A minibinder against an SRPBCC domain-containing protein

The binder covers a mixed surface on its target, an SRPBCC domain-containing protein from Alphaproteobacteria. A helix presents two aspartates, a strand carries a tryptophan between a glutamate and a glutamine, and nearby loops add a phenylalanine, a proline and a leucine.

Target sequence: MDTRIEKRVGIQATPDRLWDVLIDFPGWSRWNRYETEVEGQLAFGAPIRMTETWPGMASRPVDGRINEWQPLAQLVWVEKRGWLFSTVRYFEIEELDKESCILATGMMFQGLRAELFMDKHRRVIRDALGDICDRLKVVAEQG

Starting binder, 68 residues: VEIRPPAARRQLREALAAWQRWYERELRRLGGDERGSRELLETYLRELGEWLERFVENYEAEQARARQ

This is the structural model for those sequences.
């Protein structure tokens, strides 16, 4: 069972530049039209909140917790969405060469409802993640 | 996210280097602000400690799966 949706993109920017763009939560509106009004604190267990609107789905508030982070490399939060259903949302940066890296971003769904949710929404979310990757690449490469 | 442990020593070394590089960058950005620098050091030590605990938990979980 595939419980992960992920998109990857090569970016001609340093991990440092990409990280600074990523953790600038007020600036997400420049590249992320699906996860908006993002507020959070980079600390293990700290809240991260936003409005989530995937295409064709109603807007909903996200109340997540930073589950893991590593500077210049990784940001992960988890949201419990009811009994036996949770979402893991992540961004990962892999350095390739001097001034180039790969961004991977995705979602994992866990719990009894995960398969049904994935069957219904996978393509829409995957396409949105691709758009996020493409736009983040543009912004990161501008600096 | 899940990490394969092909070389836990190398993974740890690389992560610690990234944490230190980030800390040094943030310290320079503070420009000598004494209170800000103290707060940054406290944050760095706390969050790195949490990261290390997670690293050990992930390593132990991978070892348990490998035995099965």
């Amino acid at each position: 069972m595939d419980t992960r949706i992920e998109k990857r993109v090569g970016i001609q920017a340093t991990p440092d530049r990409l990280w600074d763009v990523l953790i600038d939560f007020p600036g997400w509106s420049r590249w992320n039209r699906y996860e908006t009004e993002v507020e959070g604190q980079l600390a293990f267990g700290a809240p991260i909140r936003m409005t989530e609107t995937w295409p064709g789905m109603a807007s909903r508030p996200v109340d997540g917790r930073i589950n893991e982070w590593q500077p210049l490399a990784q940001l992960v939060w988890v949201e419990k969405r009811g009994w036996l259903f949770s979402t893991v949302r992540y961004f990962e940066i892999e350095e390739l060469d001097k001034e180039s890296c790969i961004l991977a971003t995705g979602m994992m769904f866990q719990g009894l409802r995960a398969e049904l949710f994935m069957d219904k929404h996978r393509r829409v979310i995957r396409d949105a993640l691709g758009d996020i990757c493409d736009r983040l690449k543009v912004v990161a490469e501008q600096g | 996210v899940e990490i394969r442990p092909p070389a836990a020593r190398r993974q740890l070394r690389e992560a610690l280097a990234a944490w230190q590089r980030w800390y040094e960058r943030e310290l320079r950005r503070l420009g000598g602000d004494e209170r800000g620098s103290r707060e940054l050091l406290e944050t760095y030590l706390r969050e790195l400690g949490e990261w290390l605990e997670r690293f050990v938990e992930n390593y132990e979980a991978e070892q348990a799966r490998a035995r099965q």

All structures here are computed, and each effect reflects how a predicted interface is rated rather than any measurement.

From the binder's first helix, W19 and W22 rest on target W69 and P71, while R21, R25 and R29 form salt bridges with the target's D16/D20 pair. From the second, E47 hydrogen bonds to target W69 and the backbone of target F44, and E50 and W51 lie against F44. Each step mutates the template, meaning the best design so far.

The first step is V1E/A18Q/R54H, after which the predicted affinity is higher. Binder A18 only grazes the target, whereas glutamine reaches a hydrogen bond with target Q70. Binder R54 merely brushes target N67 and E68, but histidine sits against F44 and hydrogen bonds to E68, which also gains a bond from binder W51. E1, in a binder loop, makes no lasting contact. The credit cannot be divided, and all three mutations enter the template.

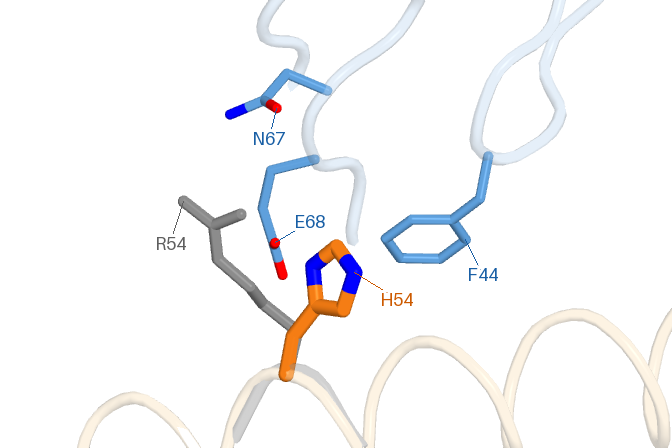
R54H near target F44, N67 and E68, with the old side chain gray, the new one orange and target residues blue. The close-ups each come from a single predicted structure, whose polar contacts are dashed; some don't hold up in repeat predictions, and the text doesn't count them.

In terms of predicted binding, Q18Y/R25N/R29N is a long way back from the template. The variant cannot be placed reliably, so its contacts are unknown. It replaces the glutamine bonded to target Q70 and two arginines paired with the target aspartates. Short, neutral asparagines cannot form those salt bridges, though the bulky tyrosine may also contribute.

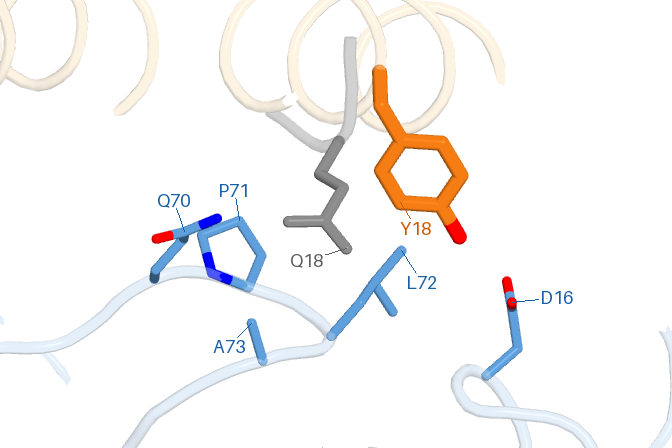
Q18Y laid onto the template's pose, near target Q70, P71 and L72.

The R21M/R25A/H54Y variant is predicted to bind far worse, again without a dependable pose. Both arginines that pair with target D16 are gone, and a larger ring replaces the histidine beside target F44 and E68. Lost charge pairing is a plausible cause, but this step does not isolate it.

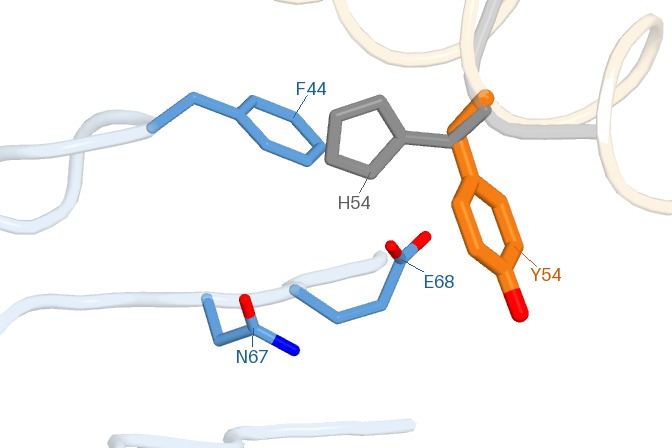
H54Y laid onto the template's pose, beside target F44, N67 and E68.

After A15E, the computed affinity is much lower. The alanine, on the first helix, just skims target Q70, and the variant has no trustworthy placement. I suspect that a long, charged side chain is hard to accommodate so close to the target strand.

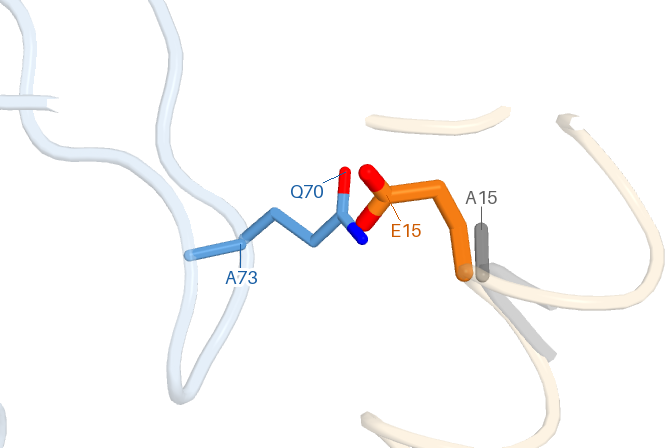
A15E superimposed on the template's pose, with target Q70 and A73.

For modelled binding, Q18R/E47V/E50M is a large setback, and the binding mode becomes uncertain. Valine cannot reproduce the hydrogen bonds from binder E47 to target W69 and the F44 backbone. The other two mutations alter partners of target Q70 and F44, however, so no single one takes the blame.

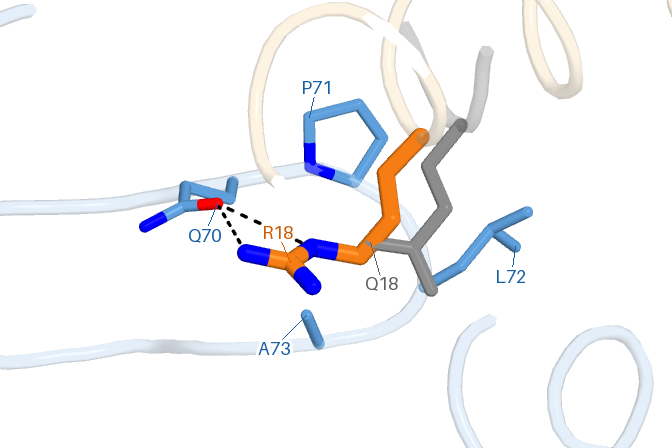
Q18R with target Q70, P71, L72 and A73.

The W51R variant is expected to bind much more weakly and finds no convincing pose. In the template, this second-helix tryptophan lies against target F44 and Q70 and hydrogen bonds to E68 and Q70. Arginine can donate hydrogen bonds too, but presumably cannot stand in for the broad, rigid ring.

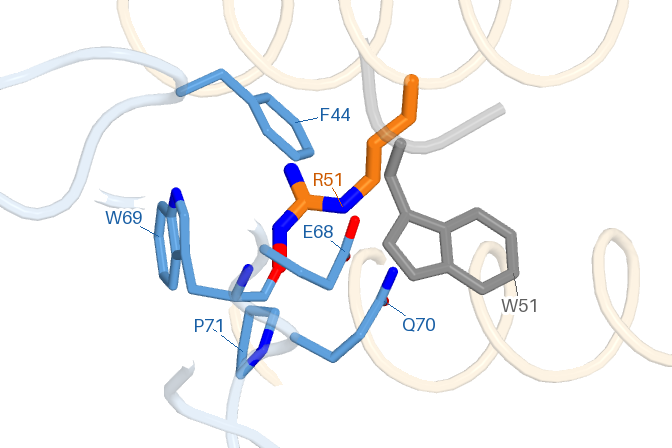
W51R among target F44, E68, W69, Q70 and P71.

With W51Y, the predicted affinity is lower. Tyrosine still leans on target F44 and Q70, but this position's hydrogen bonds vanish, as does the one from binder Q18 to target Q70. The loss is milder than with arginine, suggesting that an aromatic ring does part of the job and the indole's shape and NH do the rest.

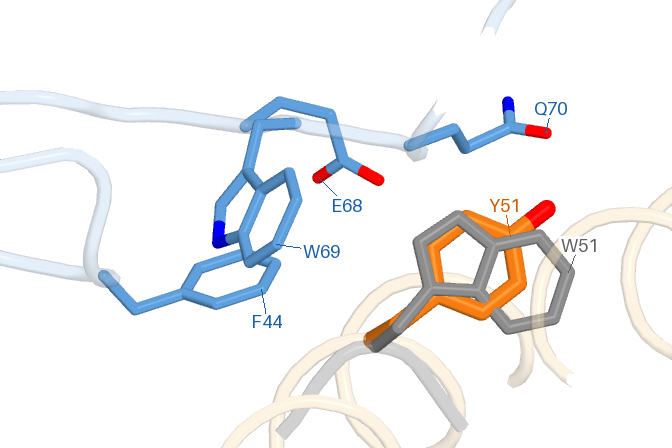
W51Y with target F44, E68, W69 and Q70.

W19I is a large move backward in computed binding. Binder W19 spreads across target W69, Q70 and P71, where the strand runs into a loop. The variant cannot be positioned with confidence, and I infer that isoleucine, although hydrophobic, has too little flat surface to cover this stretch.

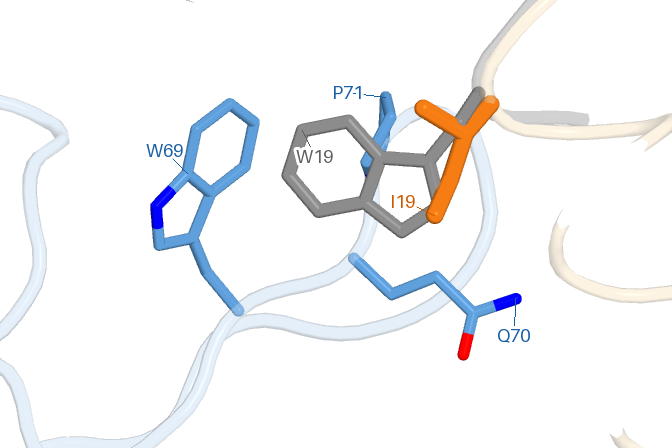
Binder W19I laid onto the template's pose, against target W69, Q70 and P71.

The W19D variant binds far worse in the prediction, with no reliable pose. Aspartate gives up the same ring and would bring a charge onto a largely nonpolar patch. Both replacements point to a need for tryptophan's size and shape.

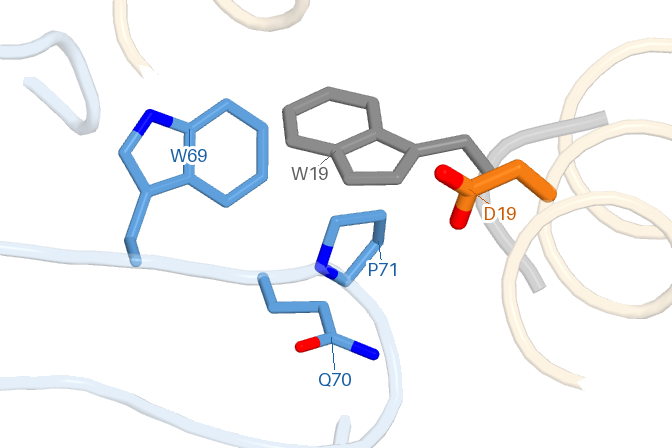
Binder W19D overlaid on the template's pose, with target W69, Q70 and P71.

After R21N, the expected affinity is much lower. The salt bridge to target D16 disappears, asparagine finds no stable partner, and binder R25 stops resting against D16. The arginine seems both to supply charge and to help seat its neighbor one helical turn away.

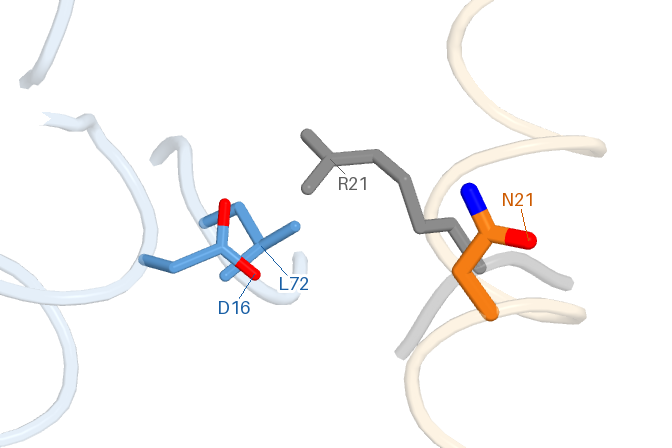
R21N with target D16 and L72.

As modelled, R21M is a large loss of binding relative to the template. Methionine keeps much of arginine's length, yet only brushes target L72 and cannot pair with D16. Taken with the asparagine result, this argues that the position needs its positive charge.

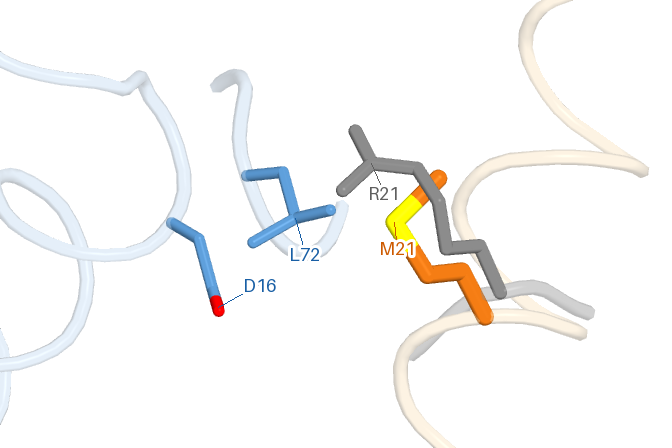
R21M beside target D16 and L72.

The A15T/W19I/H54F variant is predicted to bind much worse, and its placement is unresolved. W19I already causes a large loss alone and could account for this one. Threonine adds bulk near target Q70 and phenylalanine cannot hydrogen bond to target E68, but their separate effects remain hidden.

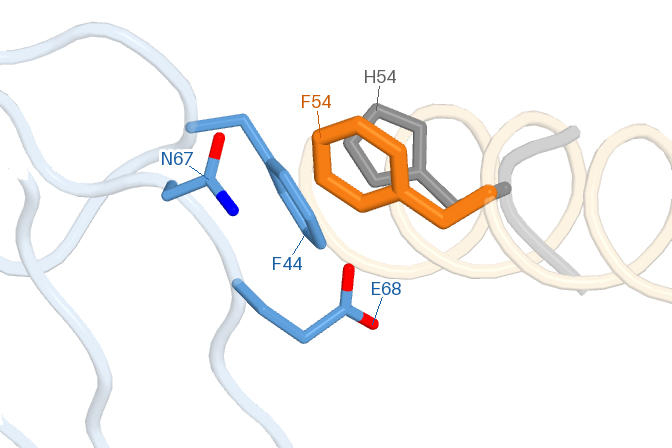
H54F laid onto the template's pose, near target F44, N67 and E68.

Following H54W, the computed affinity is lower. Tryptophan keeps a hydrogen bond to target E68, but rests on that residue instead of F44, and binder W51 loses its own bond to E68. The smaller histidine apparently lets both binder rings share the glutamate.

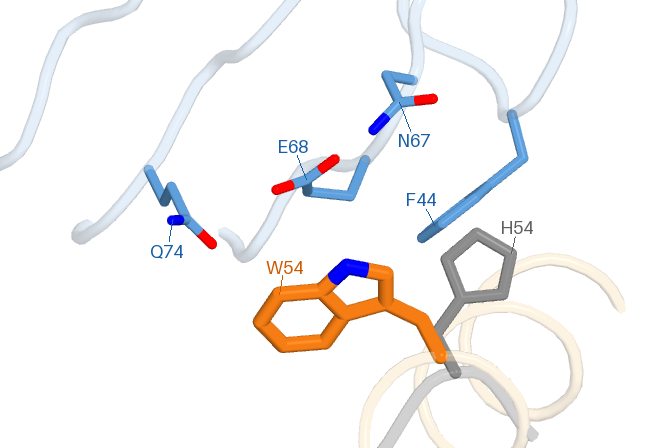
H54W with target F44, N67, E68 and Q74.

In predicted binding, R25N falls far behind the template and leaves no dependable pose. Binder R25 lies along target D16 and bridges both D16 and D20, for which asparagine has neither the reach nor the charge. This loss alone could explain the result of Q18Y/R25N/R29N.

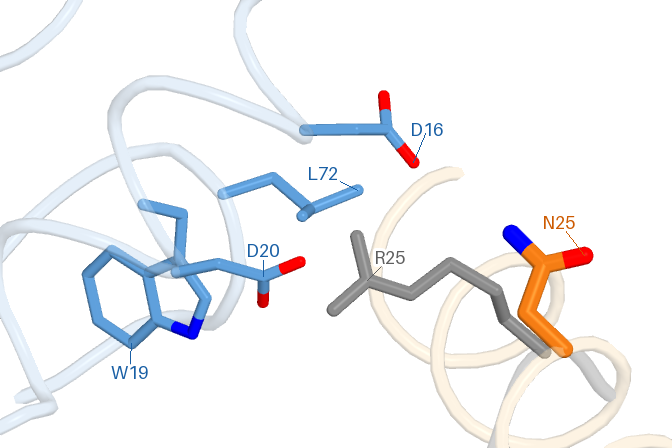
R25N laid onto the template's pose, with the target's D16, W19, D20 and L72.

The Q18N variant is predicted to bind the target better. Asparagine keeps the hydrogen bond to target Q70 with one methylene fewer, while binder A15 now settles against Q70 and binder R21 against target L72. The shorter amide probably lets the first helix sit closer. N18 joins the template.

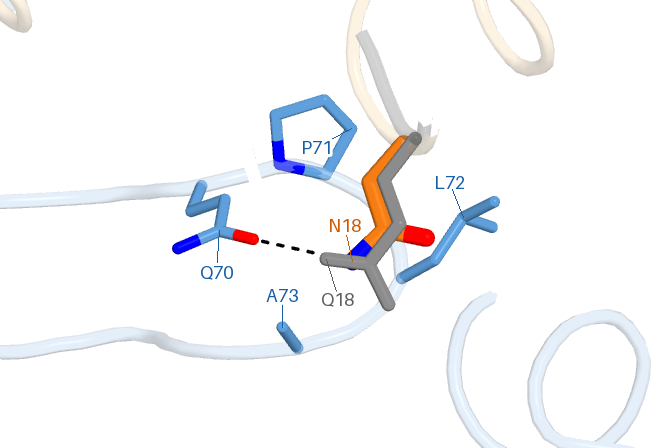
Q18N with target Q70, P71, L72 and A73.

After E50I, the modelled affinity is higher. Both side chains lie against target F44, but isoleucine offers the phenyl ring a wholly nonpolar surface, which likely suits it better than a carboxylate. Binder E47 also gains packing against F44, and the mutation is kept.

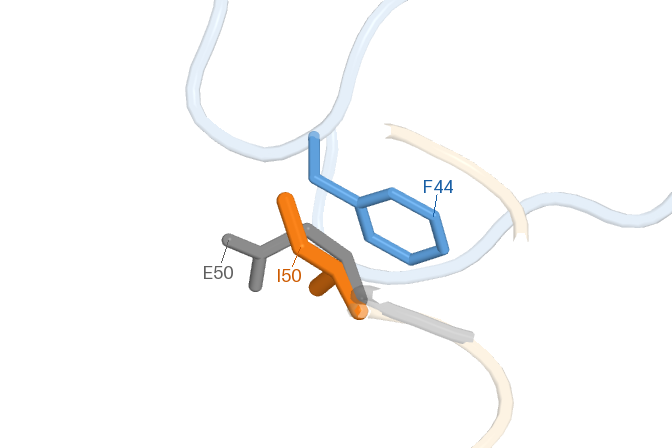
E50I beside target F44.

The best design overall is V1E/A18N/E50I/R54H relative to the start. It is predicted to bind far better than the starting binder, and its interface is modelled with confidence.

Final sequence: EEIRPPAARRQLREALANWQRWYERELRRLGGDERGSRELLETYLRELGIWLEHFVENYEAEQARARQ

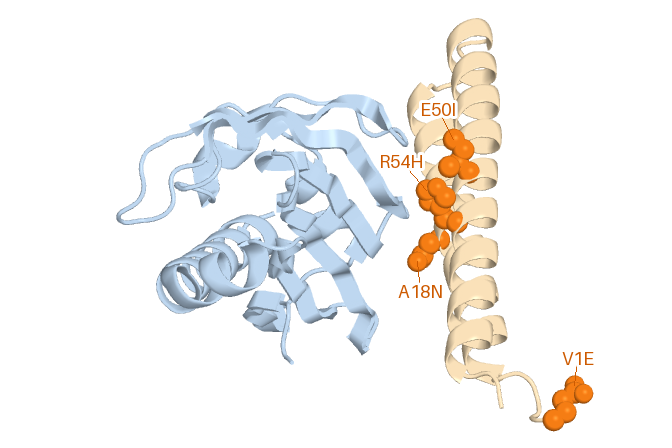
The final complex, with the target pale blue, the binder pale orange and side chains that differ from the start as orange spheres.

On the binder's first helix, the predictions favor arginines at 21 and 25 facing the target aspartates, and tryptophan at 19 across target W69, Q70 and P71. Binder W22 and R29 extend those contacts, though neither is tested alone. Near target Q70 the preference is for compact residues, with alanine at 15 and a short, hydrogen-bonding amide at 18.

On the second helix, they favor surrounding target F44 with isoleucine at 50, tryptophan at 51 and histidine at 54, the two rings also bonding to target E68. Binder E47 adds hydrogen bonds, though its own contribution is not isolated. The changes to avoid are neutralizing R21 or R25, replacing the indole at 19 or 51, putting glutamate at 15, and enlarging 54 to tryptophan.